# Editing a nanobody against ribosomal protein bS16

The target is bS16, a protein of the bacterial small ribosomal subunit.

Target sequence: MAVRIRLARIGGKKQPSYRIIVTDSENINLSNHLEQIGFYNPRAEKDNIKIDLAKYDNWIKKGAKPTETVATLIKALRRANPPA

Starting nanobody, 125 residues: QVQLQESGGGLVQAGGSLRLSCAASGGSSRLESAGWFRQAPGKEREFVAASRRLSGSTYYADSVRGRFTISRDNAKNTVYLEMNSLKPEDTAVYYCAADRYLTNRELPRIDYDFWGQGTQVTVSS

This is the structural model for those sequences.
């Protein structure tokens, strides 16, 4: 079973926004996902991403594979929240 | 679902100190952002202090800077507010607020997902 963490579009073509979801790669129906763990709005300049990082880390620990896009977003978000 | 419970409020003389605690229970998510607010009778709720788990960044309202300290015990999923040099003007119901999402939103903020019931702090002159 291949568990992925991916973006699922919920906005229109002119105003796209996304859920960050955990899904089974054998189930391509995005409305039938395992868990939603965040949001991403690429058009917002600030406050454009949020994620339940504890759930993300736990899914990664259990072997889930993020898409390259999700991995890049999480990396950028962590850099925006550096240790003090 | 996450539940927040404040404790440590009470009556104290001016110049005294109190330590408020906010324990999170329910769910398995860590609190990524947490803060304290207060509301005196007849006034709007106002921001007091906030912290972020990952960065350790803190922010304080000007009225409490230098007197109050926000801190966290991530192992206990608990947030504290140490209040020193208390003044009668600090009399209010103090509320804990928190989020489990990591965001790129700047502090201070007022739109937390979870709120406690409040604990009364009364500073006598």
């Amino acid at each position: 079973m291949a568990v992925r963490i991916r973006l699922a579009r919920i906005g229109g073509k002119k105003q796209p926004s996304y859920r960050i979801i955990v899904t089974d790669s054998e189930n391509i129906n995005l409305s039938n996902h395992l868990e939603q763990i965040g949001f991403y709005n690429p058009r917002a300049e600030k406050d454009n991403i949020k994620i339940d990082l504890a759930k993300y880390d736990n899914w990664i620990k259990k072997g889930a594979k993020p898409t390259e896009t999700v991995a890049t977003l999480i990396k950028a978000l962590r850099r925006a929240n550096p240790p003090a | 679902q996450v539940q927040l419970q404040e404790s440590g409020g009470g009556l104290v003389q001016a110049g005294g100190s109190l330590r408020l605690s906010c324990a999170a229970s329910g769910g398995s998510s860590r609190l990524e952002s947490a803060g304290w607010f207060r509301q005196a009778p007849g006034k709007e709720r106002e921001f007091v202090a906030a912290s972020r788990r990952l960065s350790g960044s803190t922010y304080y309202a000007d009225s409490v800077r230098g007197r109050f300290t926000i801190s966290r015990d991530n192992a206990k999923n608990t947030v504290y507010l140490e209040m020193n040099s208390l003044k009668p003007e600090d009399t209010a119901v103090y509320y804990c607020a928190a989020d489990r999402y990591l965001t790129n939103r700047e502090l201070p903020r007022i739109d937390y997902d979870f709120w406690g019931q409040g604990t009364q702090v009364t500073v006598s002159s």

The site combines strands (target residues 37–39 and 49–51), helices (around 53–55 and 77–80), a loop at 46–48 and the C-terminal tail. Numbering is sequential along each chain, rather than by an antibody scheme.

Every structure and binding effect here comes from computation, with nothing measured. Each variant is built on and compared with the best design so far, called the template. The first template is the starting nanobody, which has no reliable modelled position on the target.

## 1. What does Ser29Glu do in CDR1?

Result: Ser29Glu is predicted to be harmless, but no improvement. The edit swaps a small hydroxyl side chain for a longer, negative one, which finds no lasting partner on the target. The template keeps Ser29.

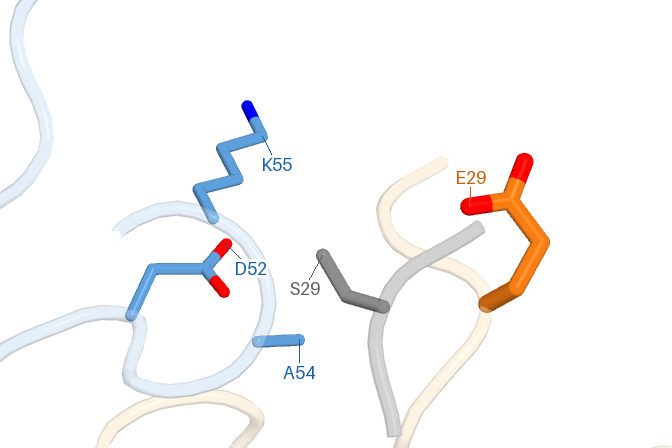
Ser29Glu near target Asp52, Ala54 and Lys55, with the old side chain in gray, the new one in orange and target residues in blue. In every panel, a dashed line is a polar contact in that particular model; a bond that most other predictions lack is treated as absent in the text.

## 2. How does Arg30Asn affect binding?

Result: Predicted binding stays about the same. Removing this positive charge from CDR1 leaves the nanobody's placement uncertain, and the edit is set aside.

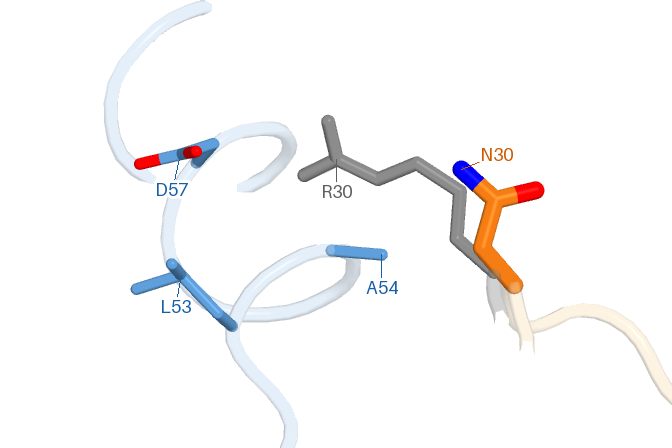
Arg30Asn with target Leu53, Ala54 and Asp57.

## 3. What happens with Ser55Ile in CDR2?

Result: The variant is predicted to bind worse. Isoleucine is bulkier and more hydrophobic than serine, but neither design docks reliably, so contacts cannot explain the drop. Ser55 stays.

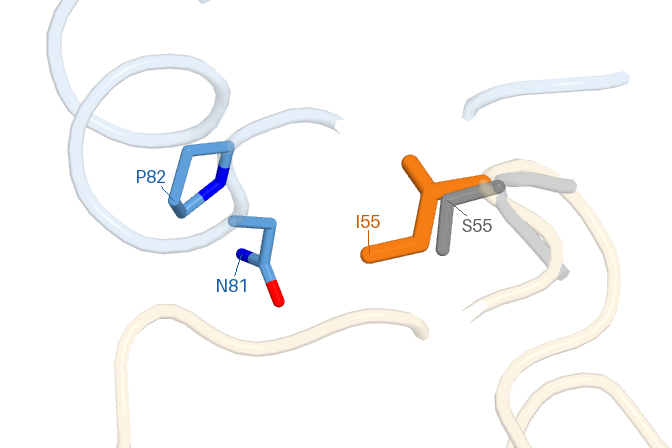
Ser55Ile in superimposed designs, with target Asn81 and Pro82.

## 4. How does CDR3 respond to Tyr101Met?

Result: Tyr101Met is predicted to be neutral. A flexible hydrophobic chain replaces the aromatic ring without settling the binding mode, and the template is unchanged.

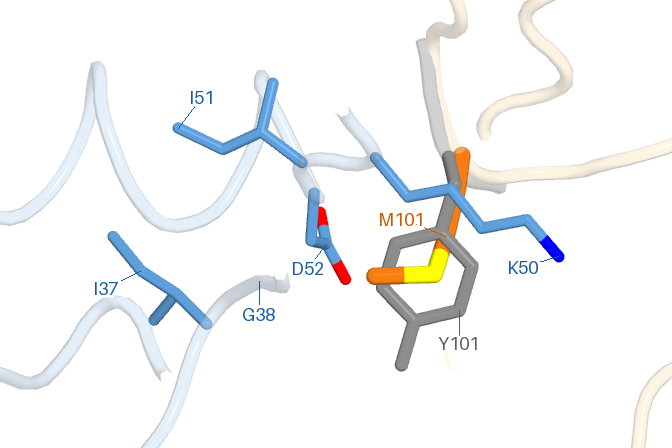
Tyr101Met with target Ile37, Gly38, Lys50, Ile51 and Asp52.

## 5. What comes of Ser29Ala + Arg30Leu + Ser55Asn + Arg105His?

Result: Together, these edits are predicted to be harmful. They span all three CDRs and remove two arginines. With no dependable complex to inspect, none can be singled out, and none is kept.

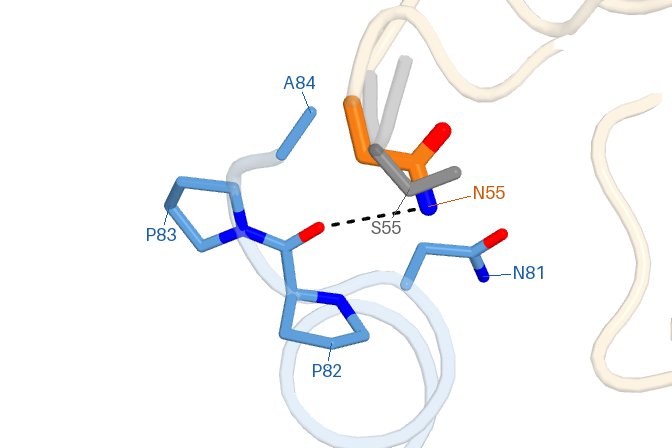
Ser55Asn with target Asn81, Pro82, Pro83 and Ala84.

## 6. What about Tyr101Arg?

Result: This variant is predicted to bind worse. A positive charge may suit this CDR3 position less than uncharged tyrosine or methionine, though there are no trustworthy contacts to confirm it. Tyr101 remains.

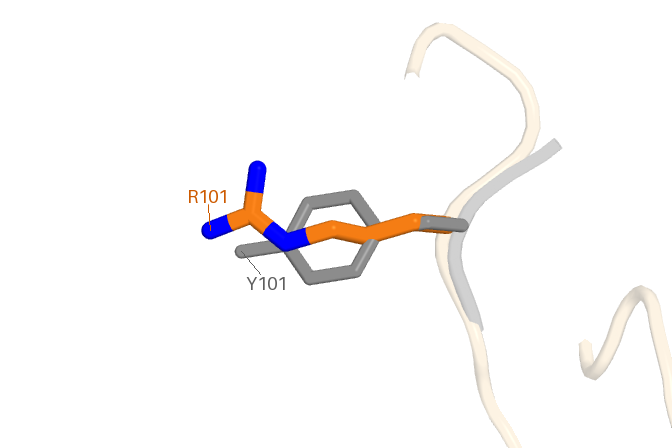
Tyr101Arg in superimposed designs, with no target residue near enough to draw.

## 7. What does Leu54Tyr change in CDR2?

Result: The variant is predicted to bind far better, and it becomes the template.

The nanobody now takes a defined position. Its Tyr54 rests against target Leu53, Arg78 and Asn81, and hydrogen-bonds to Arg78. This patch mixes hydrophobic surface with polar groups. Tyrosine probably suits it by offering both a broad ring and a hydroxyl, whereas leucine's side chain cannot hydrogen-bond.

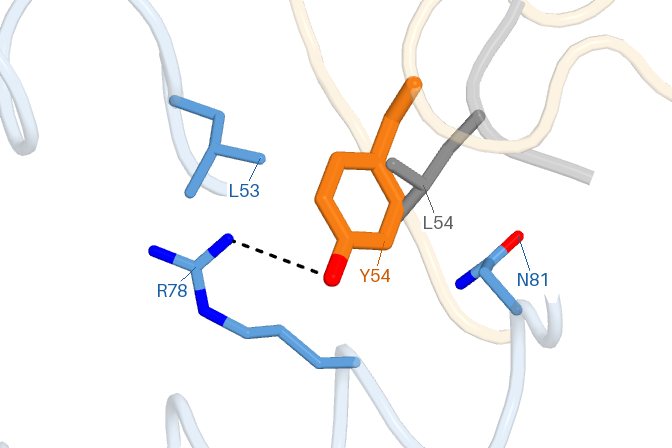
Leu54Tyr with target Leu53, Arg78 and Asn81.

## 8. What is the effect of Arg105Gly in CDR3?

Result: Arg105Gly is predicted to be helpful and joins the template.

The binder's Arg105 lies against target Asp47 and forms a salt bridge with it, while glycine only grazes that residue. In exchange, binder Asn104 gains hydrogen bonds to the backbone of target Ile49, including one from its own backbone. Binder Asp111 also moves away from the like-charged Asp47, although binder Arg109 comes near the positive target Lys50.

Glycine may give the loop the freedom to pair with the target strand, and that pairing seems to be worth more than the salt bridge.

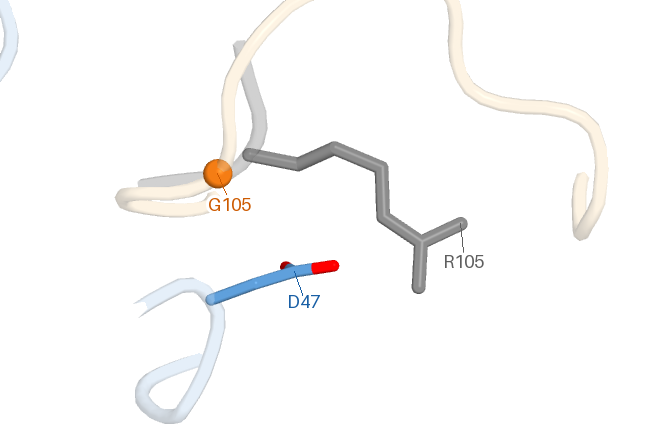
Arg105Gly with target Asp47.

## 9. How does Leu102Asp fare in CDR3?

Result: The variant is predicted to bind far worse.

In the template, Leu102 nestles against target Leu77 and Asn81 while its backbone hydrogen-bonds to that of target Ile51. With aspartate, the complex loses its defined arrangement. The likely cause is a charge placed against hydrophobic surface, where little can replace the water it sheds. Leu102 stays.

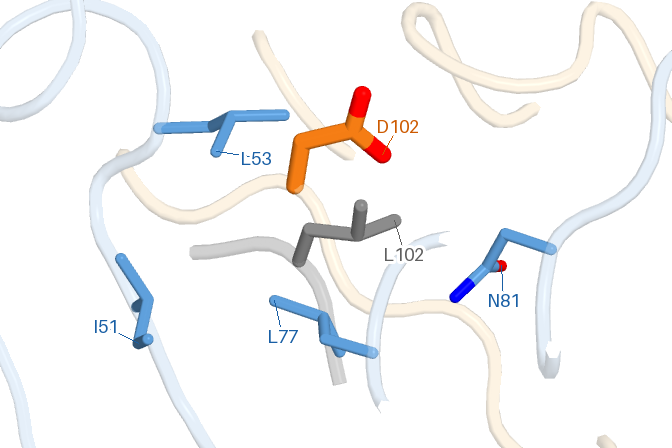
Leu102Asp in superimposed designs, with target Ile51, Leu53, Leu77 and Asn81.

## 10. What does Arg30Ala do in CDR1?

Result: Trimming this side chain is predicted to be harmless, with no clear gain.

Binder Arg30 leans on target Ala54, and alanine keeps no consistent contact, suggesting that this packing matters little. Elsewhere, one like-charge pairing replaces another: binder Arg109 leaves target Lys50, while binder Asp111 approaches target Asp47. The template is unchanged.

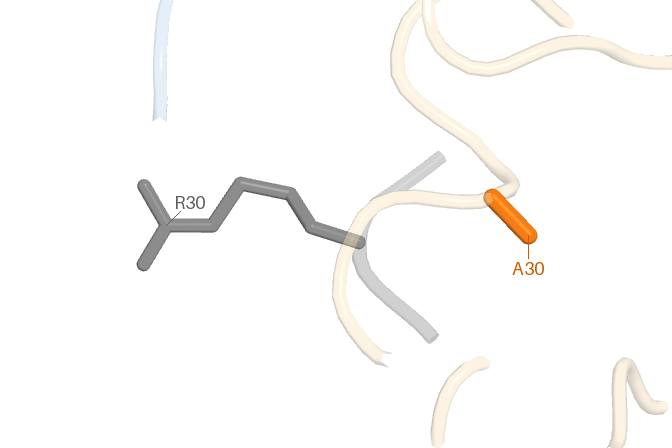
Arg30Ala in superimposed designs, with no target residue within drawing range.

## 11. What follows from Ser55Arg + Tyr101Lys + Asn104Ser + Gly105Leu?

Result: The combination is predicted to bind far worse and is dropped.

In the template, binder Ser55 touches target Asn81 and pairs backbones with Ala84. Binder Tyr101 covers target Lys50, Ile51 and Asp52, Asn104 hydrogen-bonds to target Asn48 and Ile49, and Gly105 brushes target Asp47. The variant has no reliable docking position. Losing the ring, shortening the asparagine, or adding charge and bulk could each contribute, and this variant cannot separate them.

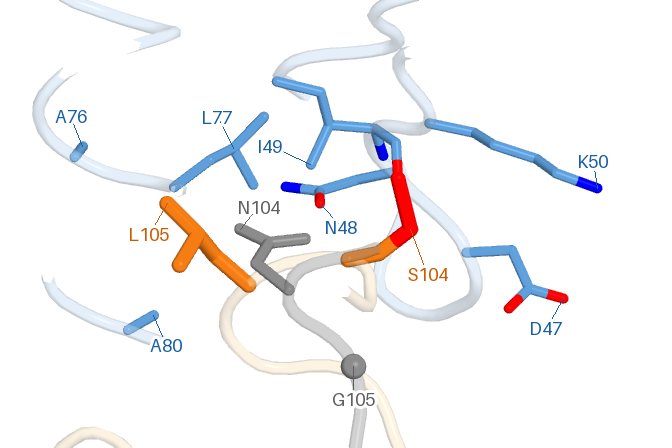
Asn104Ser + Gly105Leu with target Asp47, Asn48, Ile49, Lys50, Ala76, Leu77 and Ala80.

## 12. What comes of Arg30Ala + Arg52Tyr + Arg100Thr + Arg109Asn?

Result: This set is predicted to bind better, and all four edits enter the template.

Binder Arg100 has a salt bridge to target Asp52 but also sits near target Lys55; threonine only skims target Ile51 and Asp52. Replacing Arg109 removes a like charge beside target Lys50, and replacing binder Arg52 gives up a hydrogen bond to target Asn81. Neither Asn109 nor Tyr52 holds a steady contact, and Ala30 just reaches target Ala54.

Meanwhile, CDR1 gains hydrogen bonds, from Ser28 to target Lys55 and from Ser29 to target Asp52 and Lys55. Binder Ser55 loses its packing against Asn81. Less repulsion from the target's lysines, and more room for the serines, could explain the gain. No single edit can take the credit, and Arg30Ala alone is predicted to be neutral.

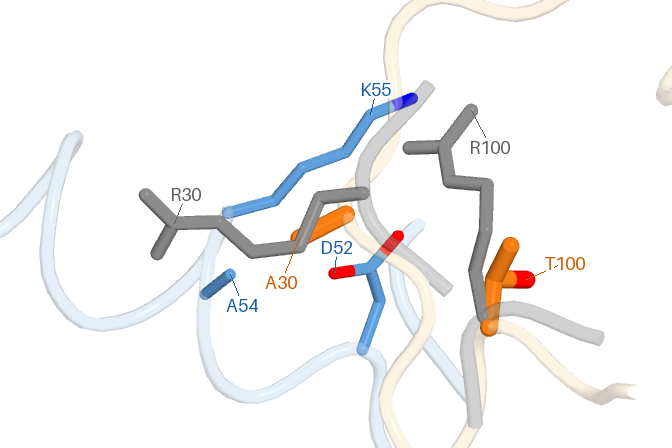
Arg100Thr + Arg30Ala with target Asp52, Ala54 and Lys55.

## 13. How does Gly105Thr affect CDR3?

Result: Gly105Thr is predicted to be harmful, so glycine stays.

Threonine packs against target Asp47 more than glycine does, and binder Thr103 gains packing and a hydrogen bond there too. However, binder Asn104 loses its packing and hydrogen bond with Asp47, and Ser28 loses its bond to target Lys55. As with arginine, a side chain at 105 seems to engage Asp47 at the expense of Asn104.

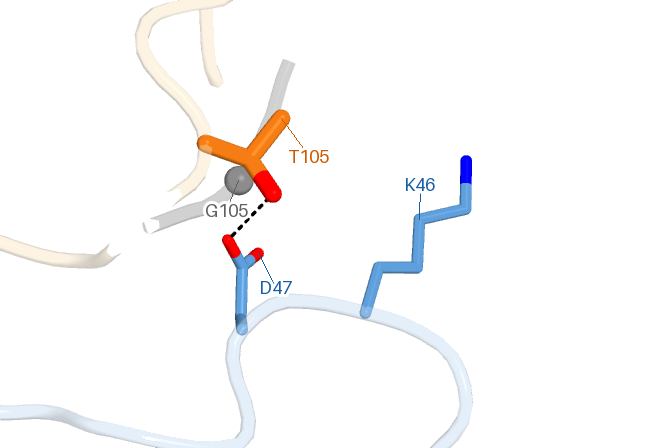
Gly105Thr with target Lys46 and Asp47.

## 14. What happens with Ser57Lys in CDR2?

Result: Predicted binding hardly moves. Binder Ser57 lightly touches target Pro82 and Ala84, while the longer lysine lies against Ala84. Extra contact at the very tip of the target seems to add little, and the edit is not kept.

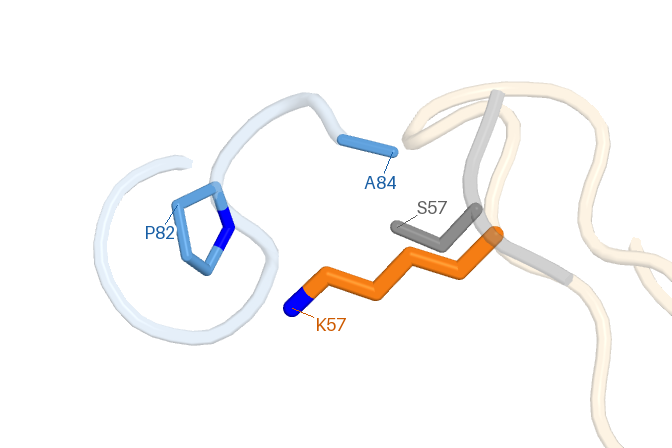
Ser57Lys with target Pro82 and Ala84.

## 15. What does Ala30Val change in CDR1?

Result: The edit is predicted to be neutral. Valine, like alanine, only brushes target Ala54. A salt bridge appears between binder Asp113 and target Lys50, without an overall predicted benefit. The template keeps Ala30.

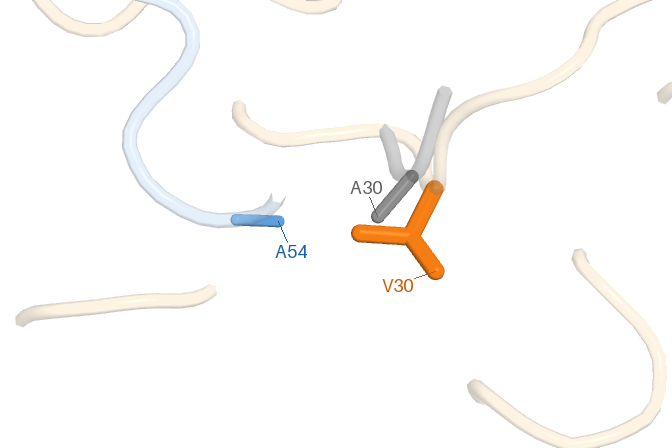
Ala30Val with target Ala54.

## 16. What is the effect of Ser55Ala in CDR2?

Result: Ser55Ala is predicted to be harmless, though no better. Both residues make the same backbone hydrogen bond to target Ala84, so the serine hydroxyl appears dispensable. The template retains Ser55.

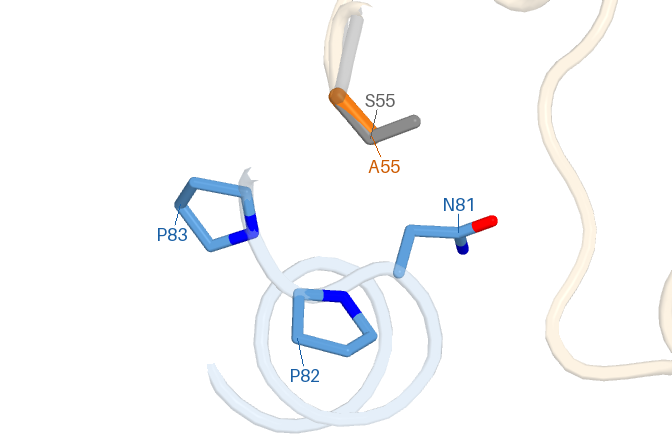
Ser55Ala with target Asn81, Pro82 and Pro83.

## What the target wants from a binder

The best design is variant 12, carrying Arg30Ala + Arg52Tyr + Leu54Tyr + Arg100Thr + Arg105Gly + Arg109Asn. It is predicted to bind far better than the starting nanobody, with a confidently modelled interface.

Final sequence: QVQLQESGGGLVQAGGSLRLSCAASGGSSALESAGWFRQAPGKEREFVAASYRYSGSTYYADSVRGRFTISRDNAKNTVYLEMNSLKPEDTAVYYCAADTYLTNGELPNIDYDFWGQGTQVTVSS

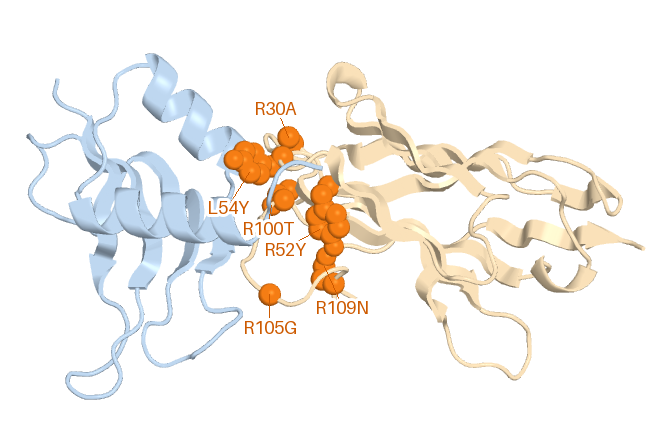
The final complex, with the target in pale blue, the binder in pale orange and side chains that differ from the start as orange spheres.

The predictions favor tyrosine at binder position 54, packing and hydrogen-bonding against the target's Leu53, Arg78 and Asn81 patch. Beside it, binder Arg53 rests on target Ala54, and position 55 bonds to the tail through its backbone, with serine or alanine serving equally.

They also favor a CDR3 that runs along the target strand at 49–51. Binder Tyr101 covers target Phe39 and residues 50–52, though its ring is never tested alone in a well-defined complex. Position 102 calls for a hydrophobic side chain such as leucine against target Leu77. Binder Thr103 contacts target Lys50 and Asn81, and Asn104 supplies polar bonds to target residues 47–49, with glycine preferred next to it at 105. In CDR1, the small, polar Ser28 and Ser29 meet the target's Asp52 and Lys55 pair, while position 30 is tolerant.

The predictions argue against aspartate at 102, arginine or threonine at 105 and, less firmly, arginine at 101, isoleucine at 55 and positive charges near the target's lysines. Here, an added salt bridge or contact does not by itself improve predicted binding, so check what its neighbours give up.